The target was a ubiquitin-like domain from a protein of Eubacteriales bacteria. Its binding site spanned exposed strand edges, neighboring loops and the last residue of the chain shown.

Target sequence: METKLLITLDIASISQSFEVLVPDFLKVKELIPLFVKIAEELSGKMYQSSGTEFLCSCAENTLLDANSTLGEYHIKNGDRFILL

Starting binder, a 93-residue miniprotein: MDDGEILEVIEGESDGFRYRGEKRENAILIAVEFESEAVSNRIRLRYDKAEKRWDLEGYEAELKIESEDKELIREAGIRRQREFRAFFRRVVQ

Structure prediction before any mutation:
């Protein structure tokens, strides 16, 4: 059974937030492209990717390591992340 | 252990984007502010050289206009991302 987490994703460049469901087993380097796509689609194409985004966890107050999974950070439902 | 003495400072302002990067003995400190008619945000980051980890020390963001004015928000976001990426690359390289 896949574990999915409901998180809040803040898109820093356009000052908007979205709630998204994400699997906890993907590495951050795999999650970032998904979050970019979500940001583009849910914002109505207001977001345009720079190709060098970073993902920050507000609960951990850190930029997430590209080779780690969300499960490794003990992420909980409702946690807030920032796409930089 | 503290961040140590400042070894190099990279700072400036361009088109509503204000930034300061301090390369220190033990850390890299980043503070950026972006202000436009559509959005504003402030971000502070700290890199710990010993732990090789970036910490988020501050984040504020505000949408200053109605979300229906999508073109203004999009243009602000593109400008902010361009400036942030250019600055970030200078500081971490």
């Amino acid at each position: 059974m896949e574990t999915k987490l409901l998180i809040t994703l803040d898109i820093a460049s356009i000052s908007q937030s979205f709630e998204v469901l994400v699997p906890d087993f993907l590495k951050v380097k795999e999650l970032i492209p998904l979050f970019v796509k979500i940001a583009e689609e849910l914002s109505g194409k207001m977001y345009q990717s720079s190709g060098t985004e970073f993902l920050c966890s507000c609960a951990e107050n850190t930029l997430l390591d590209a080779n780690s999974t969300l499960g490794e950070y003990h992420i909980k439902n409702g946690d807030r992340f920032i796409l930089l | 252990m503290d961040d140590g003495e400042i070894l190099e400072v990279i700072e400036g302002e361009s088109d509503g984007f204000r930034y300061r990067g301090e390369k220190r003995e033990n850390a890299i400190l980043i503070a950026v502010e972006f202000e436009s008619e559509a959005v504003s945000n402030r971000i502070r980051l700290r890199y710990d050289k010993a732990e090789k980890r970036w910490d988020l020390e501050g984040y504020e963001a505000e949408l200053k206009i109605e979300s229906e004015d999508k073109e203004l928000i999009r243009e602000a976001g593109i400008r902010r991302q361009r400036e942030f990426r250019a600055f970030f690359r200078r500081v971490v390289q």

The binder's fourth and fifth strands paired with the target's backbone at Ser15, Asn61 and Leu63, while its helix lay across target Ser13, Met46, Gln48, Thr52 and Phe54. All structures and binding effects described here were computed, not measured. Mutations refer to the binder, and each variant was built on the best design so far, called the baseline.

## Variant 1

Against the starting design, R85A was predicted to give a better binder. Alanine still touched target Thr52, as arginine had. Nearby, binder Gln81 gained a hydrogen bond to target Tyr47, and binder Phe84 reached target Leu84, suggesting that the helix had settled more favorably. This became the baseline.

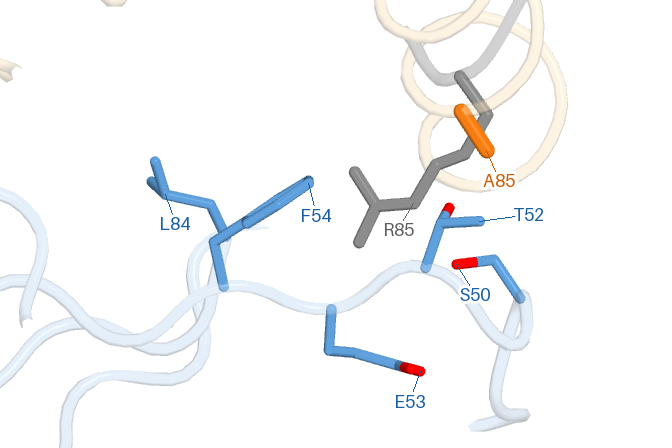
R85A near target Thr52 and Phe54, with the old side chain gray, the new one orange and target residues blue. Dashes in these pictures mark polar contacts in a single prediction; the description keeps to bonds found in a majority of the models.

## Variant 2

The binding outlook for D55N/E66D/S67P was likely positive, and all three mutations were carried forward. Asn55, like the aspartate, only grazed target Asn61 and Thr62, and neither loop replacement made steady contact. Proline can stiffen a loop, but the contacts did not explain the gain.

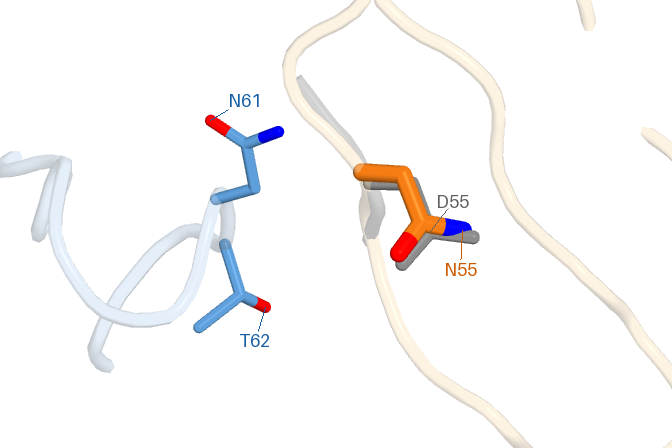
D55N beside target Asn61 and Thr62.

## Variant 3

L56F/E62Y/Q81L was a heavy loser in predicted binding. Leu81 still lay against target Tyr47 and Ser50 but lacked the amide that had hydrogen-bonded to Tyr47. Phe56 reached target Ile82, and Tyr62 kept the backbone bond to target Ser15. The lost polar contact was one plausible cause.

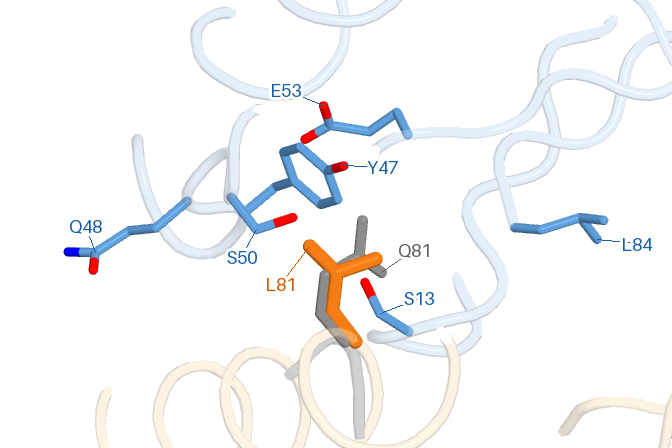
Q81L among target Tyr47, Gln48 and Ser50.

## Variant 4

Computed affinity following L45I/A76I/R80P turned out far lower, and the complex could not be modelled reliably. Binder Leu45 had rested on target Leu84, and binder Arg80 had hydrogen-bonded to that residue's backbone. Proline could not supply this bond and probably distorted the helix as well.

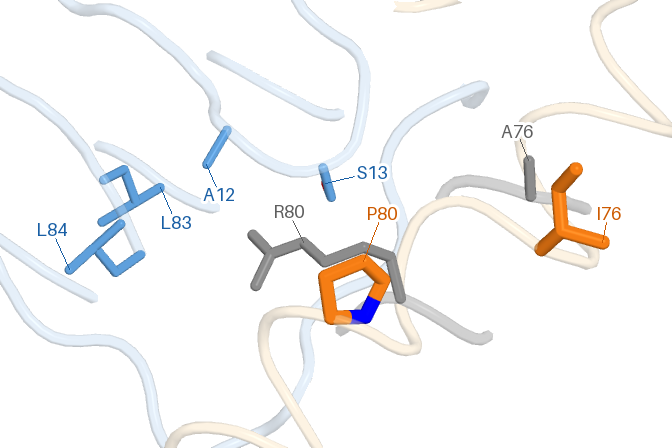
R80P and A76I near target Ala12, Ser13 and Leu84.

## Variant 5

Against the baseline, N41M/G77N/F84H was predicted to give a much poorer binder, with no dependable placement. Methionine removed the side chain that had bonded to the backbone of target Ala12, and histidine made the contact with target Phe54 more polar. Asn77 may also have crowded target Ser13 and Ile14.

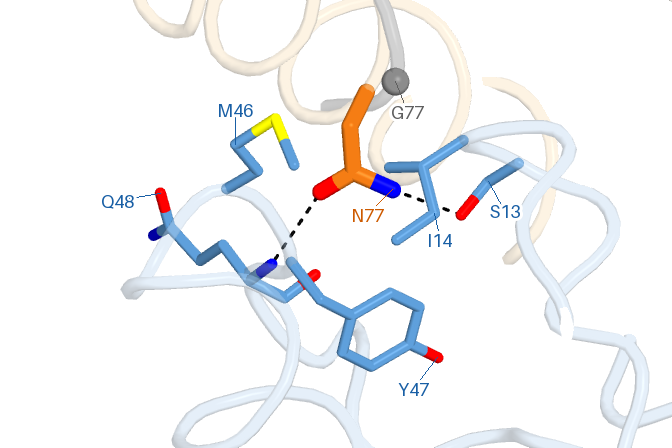
G77N near target Ser13, Ile14 and Met46.

## Variant 6

For A85K, the binding outlook was likely negative. Lysine packed against target Thr52, which alanine now only brushed, but formed no hydrogen bond. A charged group brought to the interface without a partner may have cost more than the packing returned.

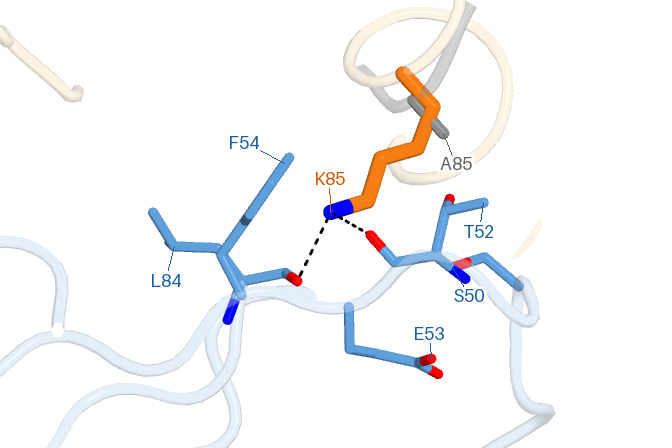
A85K near target Thr52, Phe54 and Leu84.

## Variant 7

V39S/L45F/F84Y lost badly in predicted binding and yielded no trustworthy complex. All three mutations altered hydrophobic contacts: binder Val39 with target Ile14 and Ser15, Leu45 with target Leu84, and Phe84 with target Phe54 and Leu84. Added polarity or bulk could each have been responsible.

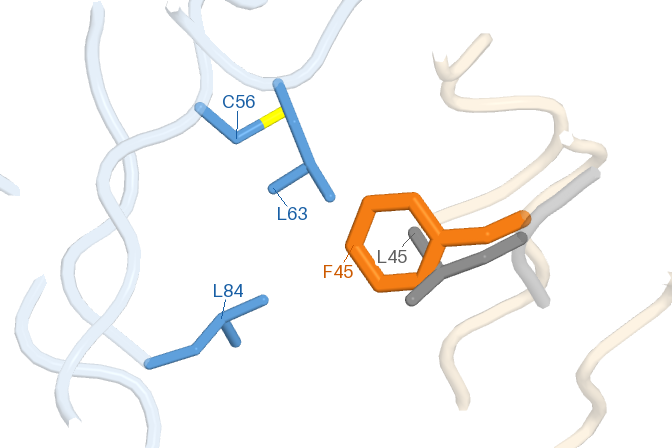
L45F near target Cys56, Leu63 and Leu84.

## Variant 8

Predicted affinity fell sharply with R53M/W54L/R80W. Met53 lost arginine's hydrogen bond to the backbone of target Glu60, and Trp80 exchanged the bond to target Leu84 for packing. Leu54 preserved the strand pairing with target Leu63, yet binder Ile43 and Leu45 lost touch with target Leu84. Backbone pairing alone was apparently insufficient.

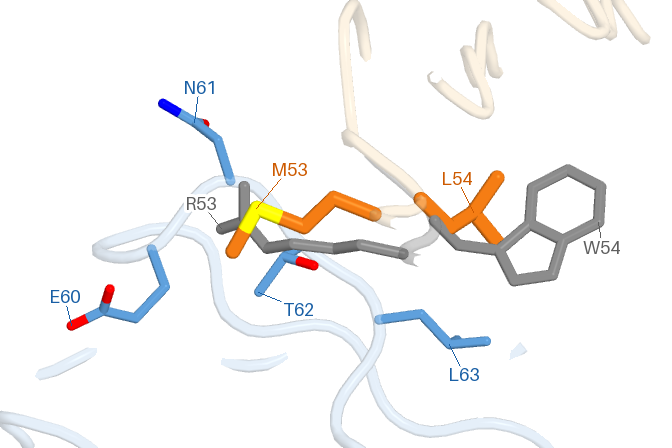
W54L and R53M beside target Glu60, Thr62 and Leu63.

## Variant 9

L56A/G77M/I78Y was expected to leave the binder far weaker than the baseline, and its position on the target was uncertain. Alanine shortened the side chain that had covered target Cys56. Methionine and tyrosine added bulk facing target Ile14 and Gln48, possibly holding the helix away.

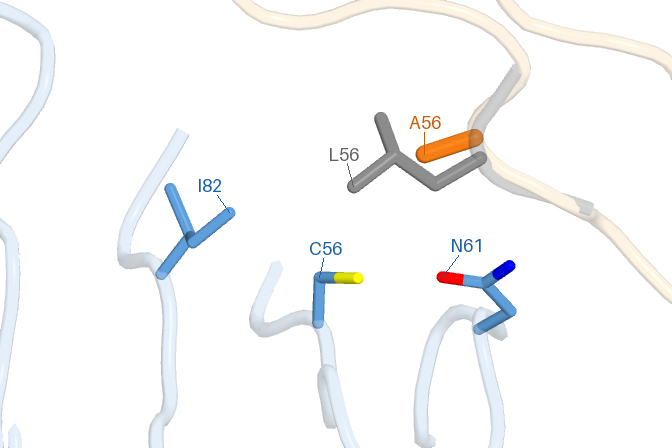
L56A, laid onto the earlier design's pose, near target Cys56, Asn61 and Ile82.

## Variant 10

The binding forecast for Y59A/Q81F/V92L was strongly negative, with no reliable docking. Alanine removed the ring that had spanned target Ala12, Ile82 and Leu84, while Phe81 could not hydrogen-bond to target Tyr47. Both were likelier causes than the change at Val92, which had no steady target contact.

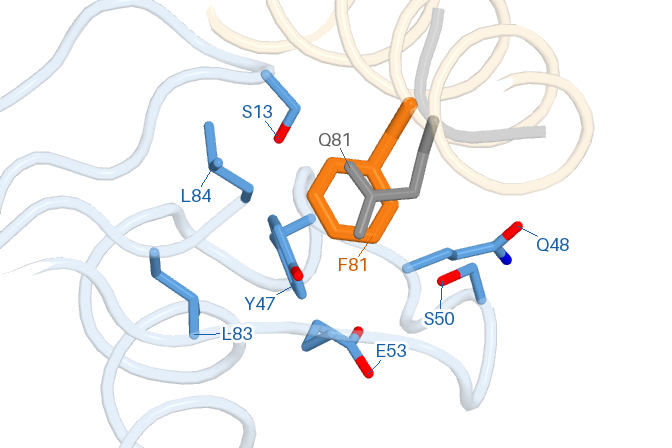
Q81F among target Tyr47, Gln48 and Ser50.

## Variant 11

F88I was roughly neutral for predicted binding and was not retained. Isoleucine packed against target Phe54 as phenylalanine had, suggesting that this contact did not require an aromatic ring.

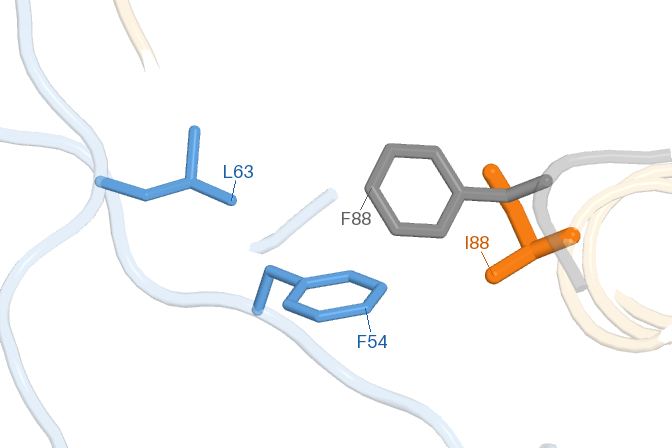
F88I near target Phe54 and Leu63.

## Variant 12

Modelled affinity after L63I/I73N/F88Y turned out much lower, and no convincing complex emerged. Binder Ile73 had nestled against target Ile14 and Met46, nonpolar side chains with little to offer asparagine's amide. This mismatch was plausible, although the branching of binder Ile63 or the hydroxyl of Tyr88 could have contributed.

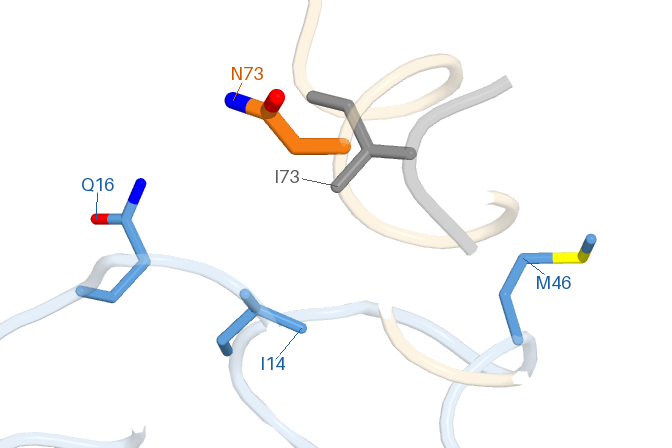
I73N near target Ile14, Gln16 and Met46.

## Variant 13

Against the baseline, R80E was predicted to give a poorer binder. Glutamate still touched target Ser13 but lost the hydrogen bond to the backbone of target Leu84, whose terminal carboxylate it may also have repelled. New bonds from binder Arg74 and Gln81 to target Gln48 apparently did not compensate.

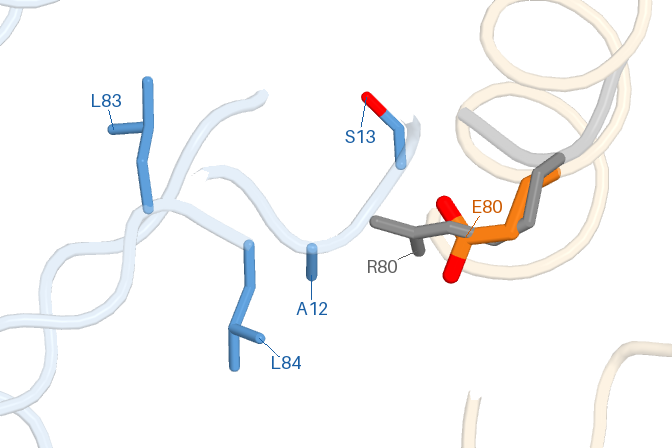
R80E near target Ala12, Ser13 and Leu84.

## Variant 14

N41S/F84Y/A85R had a very poor binding outlook and no well-defined placement. Serine may have been too short to repeat asparagine's bond to target Ala12. Tyrosine added a hydroxyl near target Phe54, and arginine reversed the favorable first mutation.

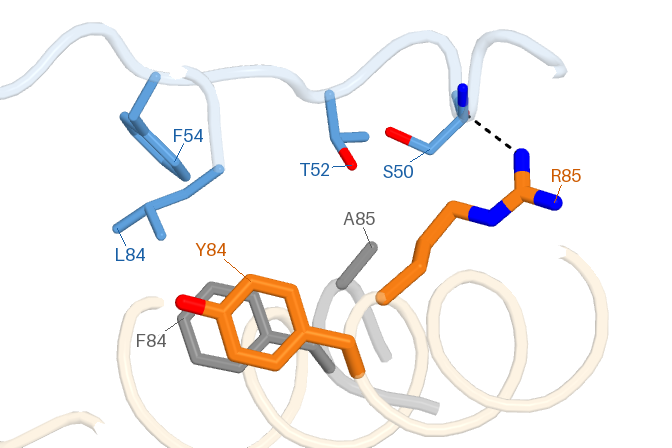
A85R and F84Y near target Thr52, Phe54 and Leu84.

## Variant 15

I78V/R80E/A85K was a winner in predicted binding and became the baseline, although R80E and A85K had each been unfavorable alone. Lys85 now hydrogen-bonded to the side chain and backbone of target Thr52 and to the backbone of target Leu84, and packed on target Phe54.

Replacing Arg80 may have freed the target's chain end for lysine, with Glu80 helping to balance the charge. Val78 kept isoleucine's contact with target Gln48, and its contribution was not isolated.

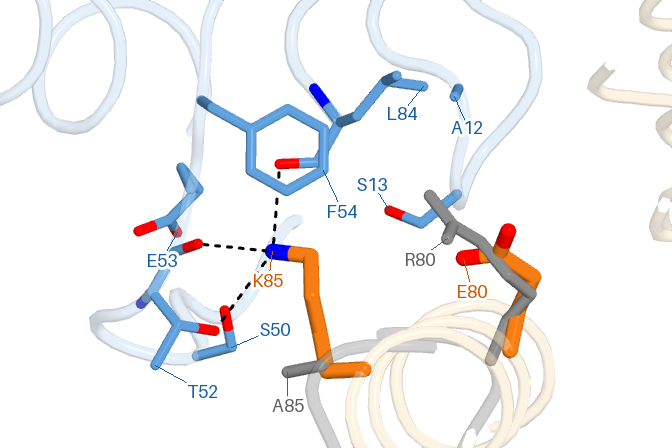
A85K and R80E near target Ser13, Thr52, Phe54 and Leu84.

## Variant 16

Predicted affinity following E62L/E80F/F84I was far lower. Ile84 failed to hold phenylalanine's contact with target Phe54, and Phe80 reached target Ala12 but removed the negative charge near binder Lys85. Leu62 kept its backbone bond to target Ser15, whereas binder Ser40 lost its own, suggesting looser strand pairing.

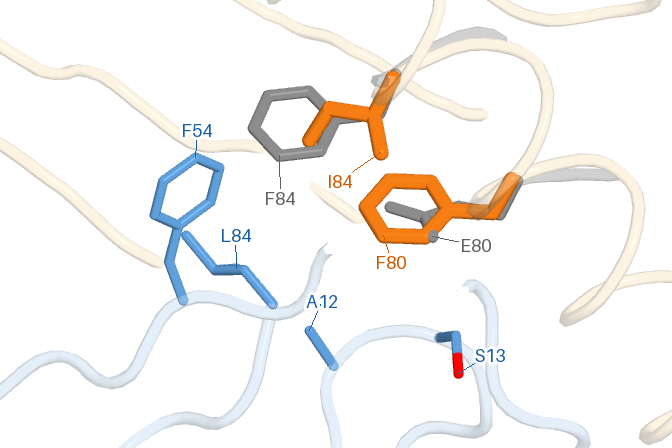
E80F and F84I near target Ala12, Ser13, Phe54 and Leu84.

## Variant 17

Relative to the baseline, I43V/R74L/E80K was predicted to bind much more weakly. Val43 still met target Leu84, but Leu74 kept only target Met46, losing arginine's packing and hydrogen bond with Gln48. Lys80 bonded to the backbone of target Ala12 while restoring a positive charge near binder Lys85. Binder Val39 and Ser40 also lost their contacts around target Ser15.

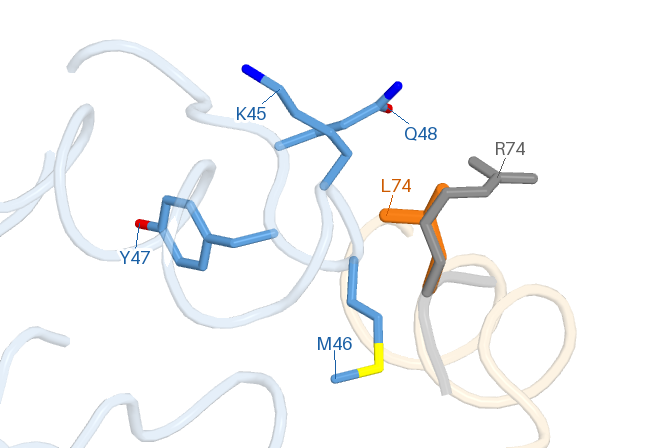
R74L near target Met46 and Gln48.

## What the target favored

Variant 15 was the best design overall, with a confidently modelled interface and far better predicted binding than the start. It carried D55N/E66D/S67P/I78V/R80E/R85K.

Final sequence: MDDGEILEVIEGESDGFRYRGEKRENAILIAVEFESEAVSNRIRLRYDKAEKRWNLEGYEAELKIDPEDKELIREAGVREQREFKAFFRRVVQ

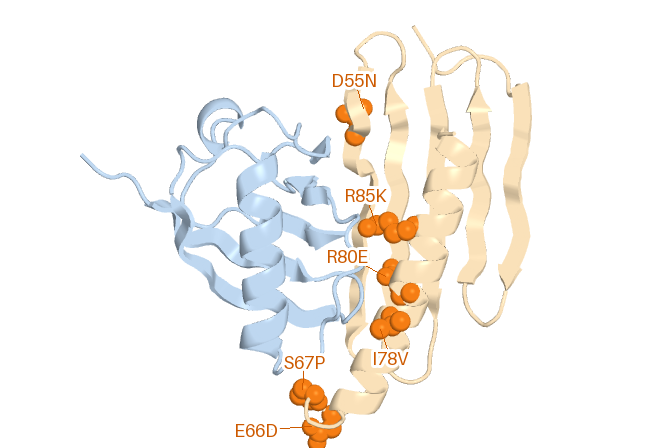
The final complex, with the target pale blue, the binder pale orange and side chains differing from the start as orange spheres.

The predictions favored backbone pairing from binder positions 40, 54, 56 and 62 to target Ser15 and Asn61 through Leu63, supported by hydrophobic side chains. Binder Val39 and Ile73 covered target Ile14, Ile43 met target Leu84, and Tyr59 lay on target Ala12 and Ile82. Target Phe54 was served by phenylalanine at binder position 84 and by phenylalanine or isoleucine at 88.

Polar parts of the site favored hydrogen-bonding partners: binder Asn41 for target Ala12's backbone, Arg74 for target Gln48, Gln81 for target Tyr47 and Ser50, and Lys85 for target Thr52 and Leu84. Lysine was favorable only in the company of Glu80 and Val78.

The predictions argued against proline within the helix, anything larger than glycine at 77, nonpolar replacements for Gln81, polar replacements at hydrophobic contacts, and positive charges at both 80 and 85. Most of these cautions came from combined mutations, so they remained inferences about the individual positions.